# Mutating an antibody against DNA polymerase III subunit delta

A methionine at the very tip of the target chain is this site's most distinctive residue, leading a short loop into a group of helices. The target is DNA polymerase III subunit delta from Rhodobacterales, possibly just one domain, and the binder is an antibody Fv. The structures are predicted, and every binding outcome is computed from them rather than measured.

Target sequence: MLDILTYIAGIDRPKLLVKAARIGADTYHRDRHLPRLLRSAGAPKSALSLLKLAEIEADLNTQRVAKDATYSVTRHVAVLSAIVGEARLMQAAARE

Starting design: VH: EVQLVESGGGLVKPGGSLKLSCAASGFTFSDASMSWVRQSPEKRLEWVAEVFINGSITYYPDTLTGRFTISRDNAKNTLYLEMTSLRSEDTAMYYCASDENERHYWGQGTLVTVSA VL: DIVMTQSPSSLAVSVGEKVTMSCRSSQSLYSYLLDLNGLAWFQQKPGQSPKMLIYWASTRASGVPDRFTGSGSGTDFTLTISSVQAEDLAVYYCKQYYRGSTFGGGTKLEIK

H: and L: mark the antibody's heavy and light chains, each numbered sequentially; unprefixed residues belong to the target. Each step mutates the reference, the best design so far.

## Step 1: H:I57L, H:N101I and L:Y97H

Would this variant be a stronger or weaker candidate for binding?

Prediction: Neither; it seems equivalent. In CDR-H2, H:L57 loses isoleucine's contact with Y7. In CDR-H3, H:I101 rests against L2 and A94, where asparagine only grazed M90 and A94. In CDR-L3, H-bonding to the T6 backbone by L:H97 replaces tyrosine's packing. Gains and losses may cancel, and the starting design remains the reference.

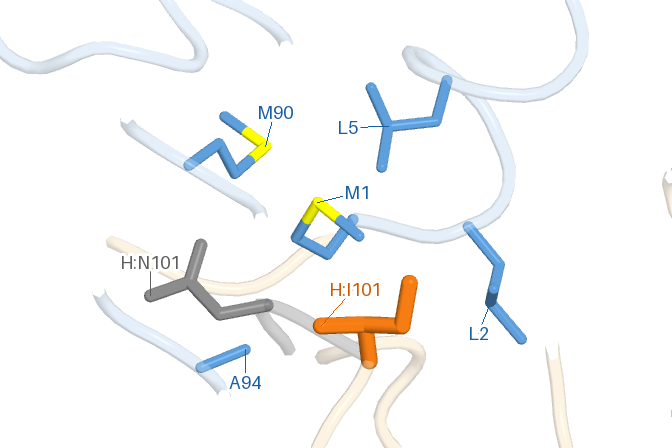
H:N101I near M1, L2, L5, M90 and A94, with the old side chain gray, the new one orange and target residues blue. Throughout, dashed lines are the polar contacts of just the one model drawn; the description keeps to bonds found in a majority of the models.

## Step 2: L:T59N

Is L:T59N harmful or helpful?

Prediction: Neither, apparently. In CDR-L2, threonine brushes R95 and asparagine brushes Q91 and R95. So peripheral a position probably matters little, and the reference stands.

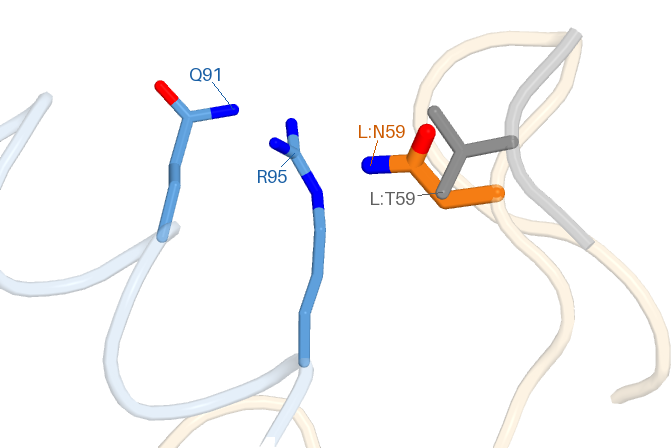
L:T59N beside Q91 and R95.

## Step 3: H:F52L and L:T59N

Is binding preserved, improved or reduced following this pair?

Prediction: Improved. The smaller H:L52 in CDR-H2 keeps phenylalanine's contact with D3 but loses I4, while L:N59 just skims Q91. Elsewhere, L:Y97 reaches L2, H:E50 lets go of it, and H:E102 no longer crowds the like-charged D3. Since L:T59N alone changed little, H:F52L probably drives the gain, perhaps by letting neighbors resettle. Both mutations carry forward.

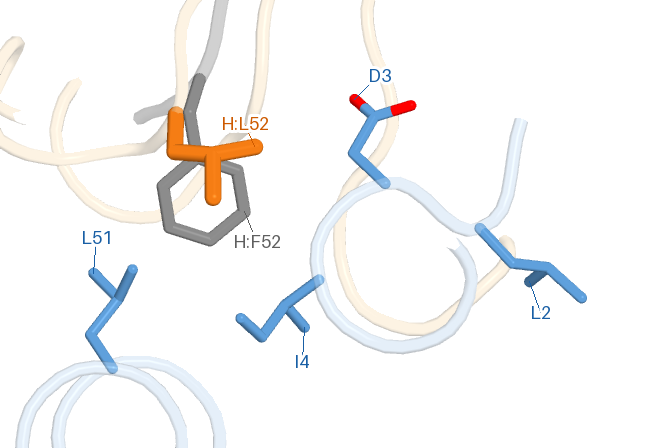
H:F52L with L2, D3, I4 and L51.

## Step 4: H:E50M, H:R103S and L:S31M

Does this variant outperform the reference at binding?

Prediction: No, it underperforms by far. H:M50 removes an acid near D3 but loses M1, and H:S103 gives up arginine's faint touch on E96. In CDR-L1, L:M31 still meets A9 but lacks serine's hydroxyl and its hydrogen bond to that backbone. The antibody repositions, breaking the salt bridge between H:D31 and K45. Lost polar anchors may explain the drop, though no single mutation can be blamed.

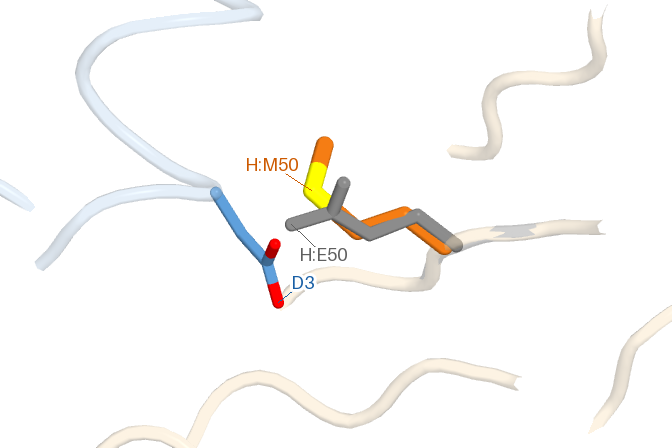
H:E50M beside D3, with the old binder laid onto the new pose.

## Step 5: H:E102D

Is this binder improved by H:E102D?

Prediction: It appears not; binding worsens. Glutamate in CDR-H3 touches L2 and A94, whereas aspartate reaches only A94. The shorter side chain keeps the charge while offering less carbon to nonpolar neighbors, plausibly a poor trade.

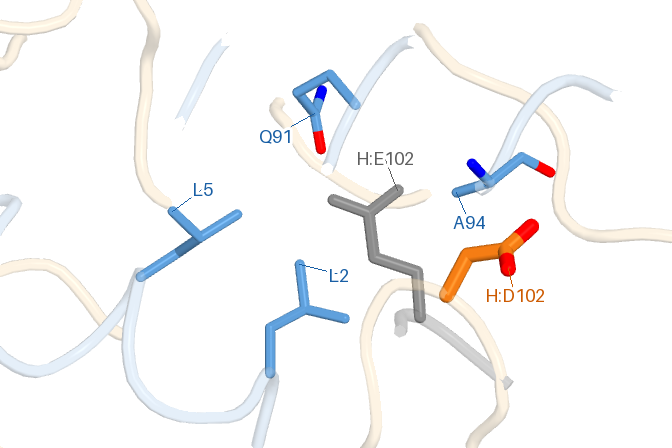
H:E102D among L2, L5, Q91 and A94.

## Step 6: L:L33M, L:R99Q and L:G100P

With these mutations, would you call the binder stronger or weaker?

Prediction: Weaker. L:M33 meets the same hydrophobic patch as leucine: I11, V18, L80 and V84. In CDR-L3, L:Q99 loses arginine's hydrogen bond to the G10 backbone, and L:P100 loses glycine's slight contact with T6. The binder also sits differently. Proline may strain the loop, but its effect is not isolated.

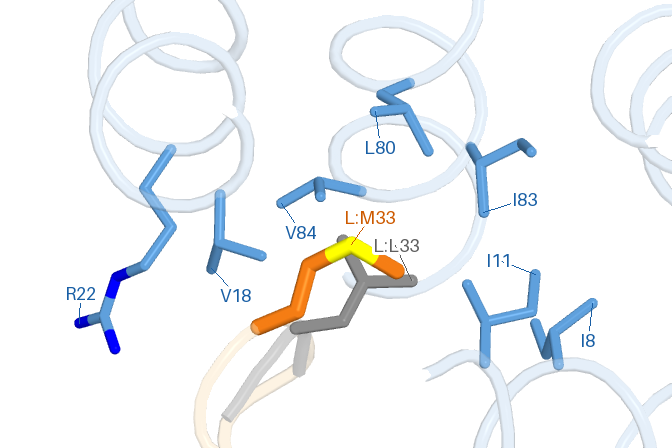
L:L33M amid I8, I11, V18, L80 and V84.

## Step 7: H:E102M

Would the H:E102M variant be a stronger or weaker candidate?

Prediction: Stronger, it seems. Methionine gives up glutamate's contacts with L2 and A94 and only grazes D3, but H:E50 regains its hydrogen bond to the L2 backbone. Taken with the aspartate result, this suggests that an acid is ill suited beside nonpolar residues and the negative D3. This variant becomes the reference.

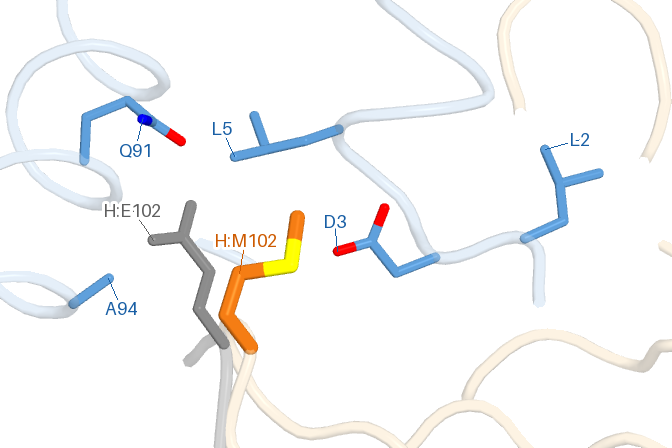
H:E102M near L2, D3, L5, Q91 and A94.

## Step 8: L:L34R

Is L:L34R harmful or helpful?

Prediction: Very harmful, apparently. Leucine in CDR-L1 lies against I8 and A9. Arginine keeps both, adds A87 and hydrogen-bonds to Q91, while L:L36 loses Q91. Burying a charge in this largely hydrophobic spot probably costs more than the new bond repays.

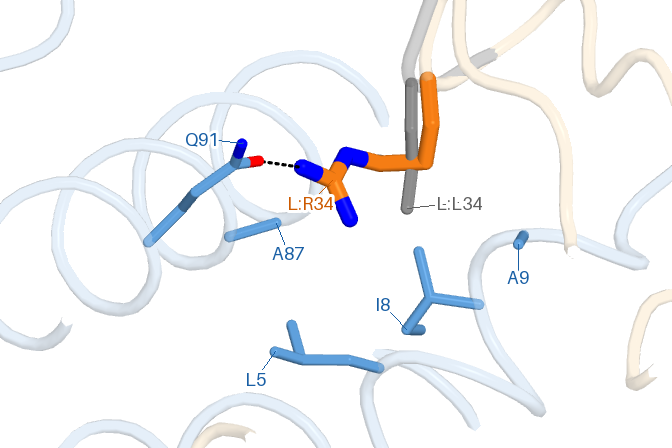
L:L34R with L5, I8, A9, A87 and Q91.

## Step 9: H:I57H

Is binding preserved, improved or reduced following H:I57H?

Prediction: Preserved. Isoleucine touches Y7 and L51; histidine keeps L51 and trades Y7 for E55. Although H:E50 loses its hold on L2, this position seems to tolerate a polar ring. The reference is unchanged.

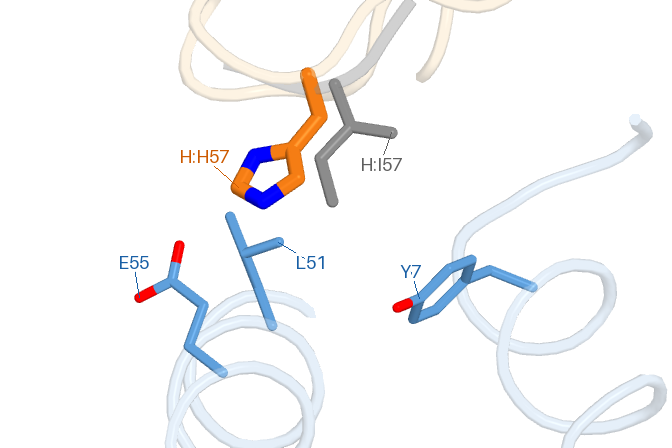
H:I57H beside Y7, L51 and E55.

## Step 10: H:N101T

Does H:N101T outperform the reference?

Prediction: No, it underperforms. Asparagine now hydrogen-bonds to the M90 backbone and nestles against M90 and A94. Threonine retains only A94, probably because it is too short to make the bond. That bond was absent in step 1, which may be why replacement was tolerated then.

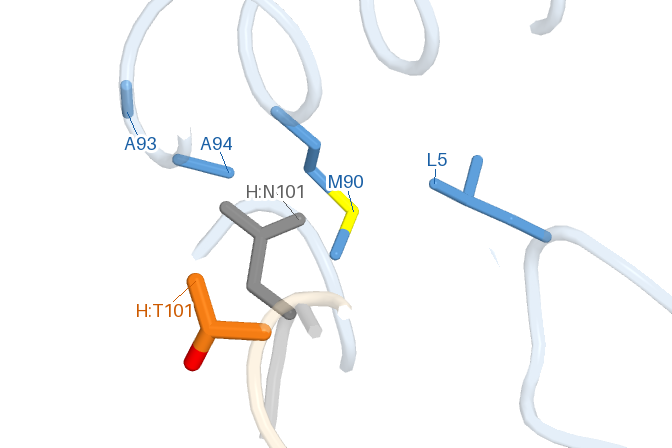
H:N101T near L5, M90, A93 and A94.

## Step 11: L:L34K and L:Y55N

Is this binder improved by the pair?

Prediction: It appears not; binding worsens sharply. Like arginine, L:K34 adds A87 and a hydrogen bond to Q91 to leucine's contacts, and L:L36 again loses Q91. In the framework, L:N55 drops tyrosine's light touch on A94 and R95. The echo of step 8 points to the buried charge, although L:Y55N may contribute.

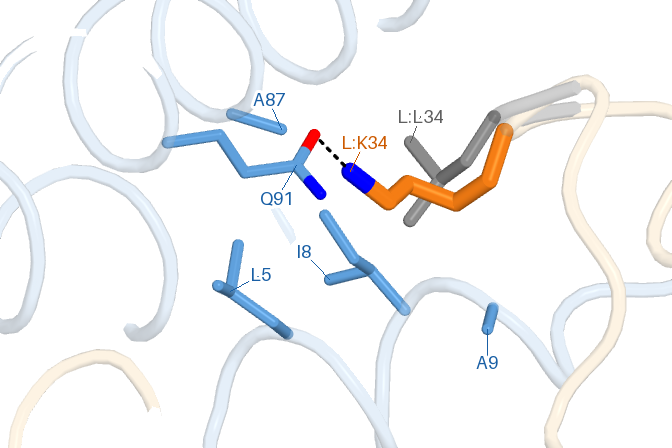
L:L34K with L5, I8, A9, A87 and Q91.

## Step 12: H:S33G, H:I53F and L:G38Q

With these mutations, would you call the binder stronger or weaker?

Prediction: Stronger. In CDR-H1, H:G33 gives up serine's contact with D3 and just skims L2. H:F53 covers A47 and L51, where isoleucine met A47 and L48. In CDR-L1, L:Q38 reaches A9, which glycine did not. Nearby, H:L52 gains L51 and L:L34 gains A87. Better hydrophobic packing may be responsible, but the credit cannot be divided. All three enter the reference.

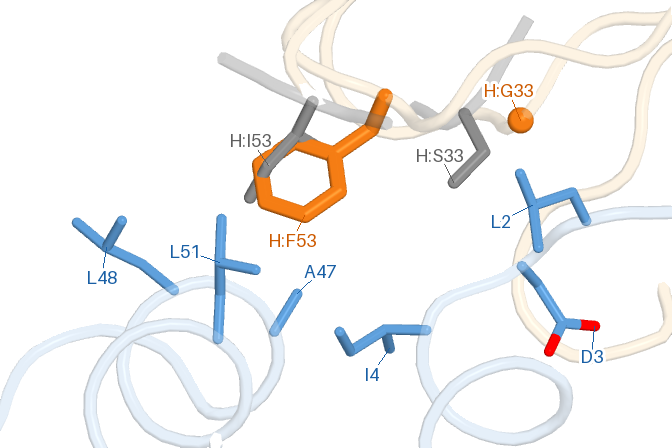
H:I53F and H:S33G near L2, D3, I4, A47, L48 and L51.

## Step 13: H:N54D and L:Y32E

Would this variant be a stronger or weaker candidate?

Prediction: Neither; it seems equivalent. H:D54 grazes L51 much as asparagine did. L:E32 loses tyrosine's contact with V18 but keeps K15 and the hydrogen bond to R22, which uses the antibody's backbone and so needs no particular side chain. Basic neighbors may also suit the acid. Neither mutation is kept.

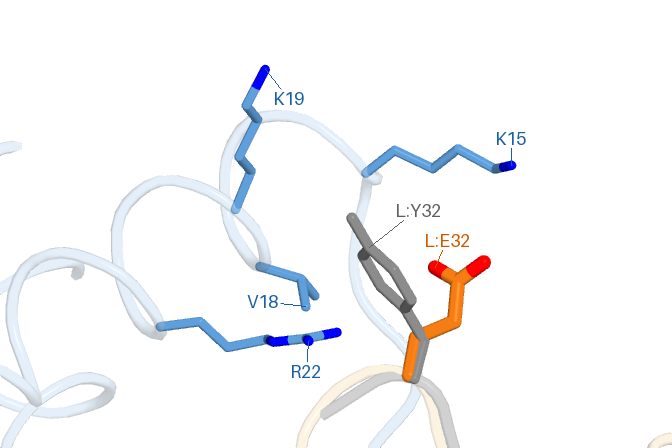
L:Y32E beside K15, V18, K19 and R22.

## Step 14: H:E50D, H:N101W and L:Y55W

Is this combination harmful or helpful?

Prediction: Harmful, apparently. The shorter H:D50 still bonds to the backbone of M1 but no longer to that of L2. H:W101 touches A47 and M90 without asparagine's bond to M90, and L:W55 touches A94 without the bond tyrosine now makes to its backbone. Packing seems a poor substitute for these hydrogen bonds, though their individual weights are unknown.

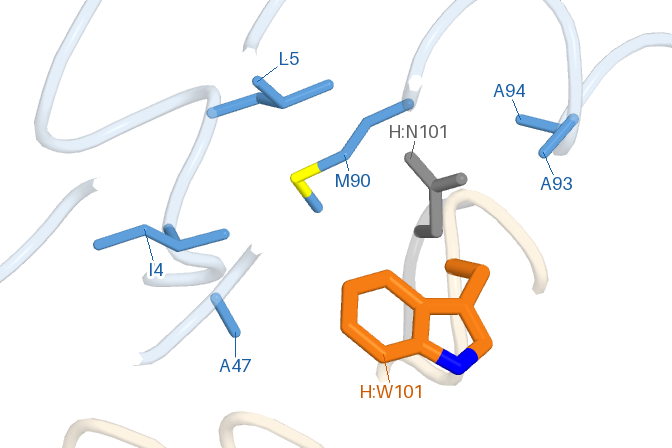
H:N101W among I4, L5, A47, M90, A93 and A94.

## Step 15: L:R99H

Is binding preserved, improved or reduced following L:R99H?

Prediction: Preserved. Arginine touches G10 and bonds to its backbone, while histidine makes no lasting contact. That bond appears dispensable, so its loss alone probably does not explain step 6. The reference keeps arginine.

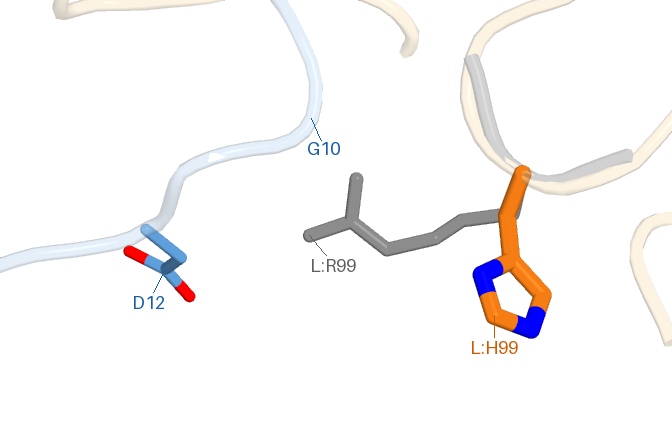
L:R99H near G10 and D12.

## Step 16: H:I57L

Does H:I57L outperform the reference?

Prediction: No, they perform alike. Leucine lies against Y7 just as isoleucine does, offering similar size and hydrophobicity. The reference stays as it is.

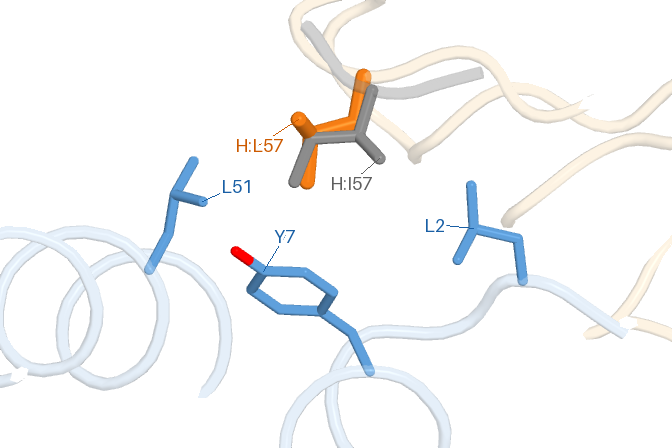
H:I57L with L2, Y7 and L51.

## Step 17: H:I57L, L:Q38R and L:S101F

Is this binder improved by these mutations?

Prediction: It appears not; binding worsens. H:L57 keeps Y7. L:R38 retains A9 and adds L5, a salt bridge to D3 and a hydrogen bond to T6. In CDR-L3, L:F101 loses serine's bond to the M1 backbone, and H:M102 also leaves M1. As H:I57L alone was neutral, the light-chain pair is the likely cause, perhaps by loosening the grip on M1.

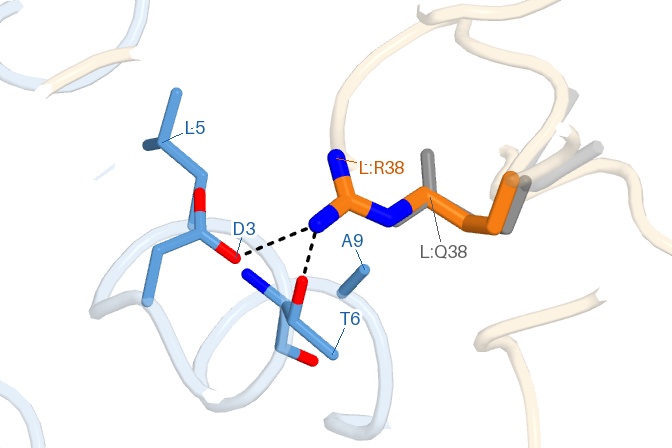
L:Q38R among D3, L5, T6 and A9.

## The resulting design

The best design comes from step 12 and carries H:S33G, H:F52L, H:I53F, H:E102M, L:G38Q and L:T59N. It is predicted to bind far better than the start, with a confidently modelled interface.

Final design: VH: EVQLVESGGGLVKPGGSLKLSCAASGFTFSDAGMSWVRQSPEKRLEWVAEVLFNGSITYYPDTLTGRFTISRDNAKNTLYLEMTSLRSEDTAMYYCASDENMRHYWGQGTLVTVSA VL: DIVMTQSPSSLAVSVGEKVTMSCRSSQSLYSYLLDLNQLAWFQQKPGQSPKMLIYWASNRASGVPDRFTGSGSGTDFTLTISSVQAEDLAVYYCKQYYRGSTFGGGTKLEIK

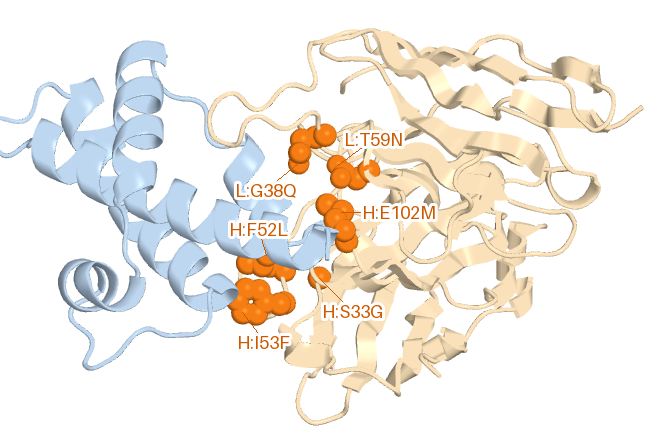
The whole final complex, with the target pale blue, the binder pale orange and side chains that differ from the start as orange spheres.

## What does this target want from a binder?

The predictions favor enclosing the target's first residues. H:E50 and L:S101 hydrogen-bond to the backbone there, while H:M102, H:H104 and L:Y97 surround M1. At H:102, methionine is preferred to either acid.

They also favor hydrophobic side chains on the helices: L:L33 against I11, V18 and V84, L:L34 against I8, A9 and A87, and H:L52 and H:F53 around L51. Polar anchors complete the modelled interface, with H:N101, L:Y55 and L:S31 bonding to the backbones of M90, A94 and A9, and H:D31 and L:D35 pairing with K45 and R22.

H:57, L:32, L:59 and L:99 appear tolerant of the changes tried. The predictions argue against a positive charge at L:34, even one that adds a hydrogen bond, and against trading the anchors at H:50, H:101 or L:101 for side chains that cannot make the same bonds.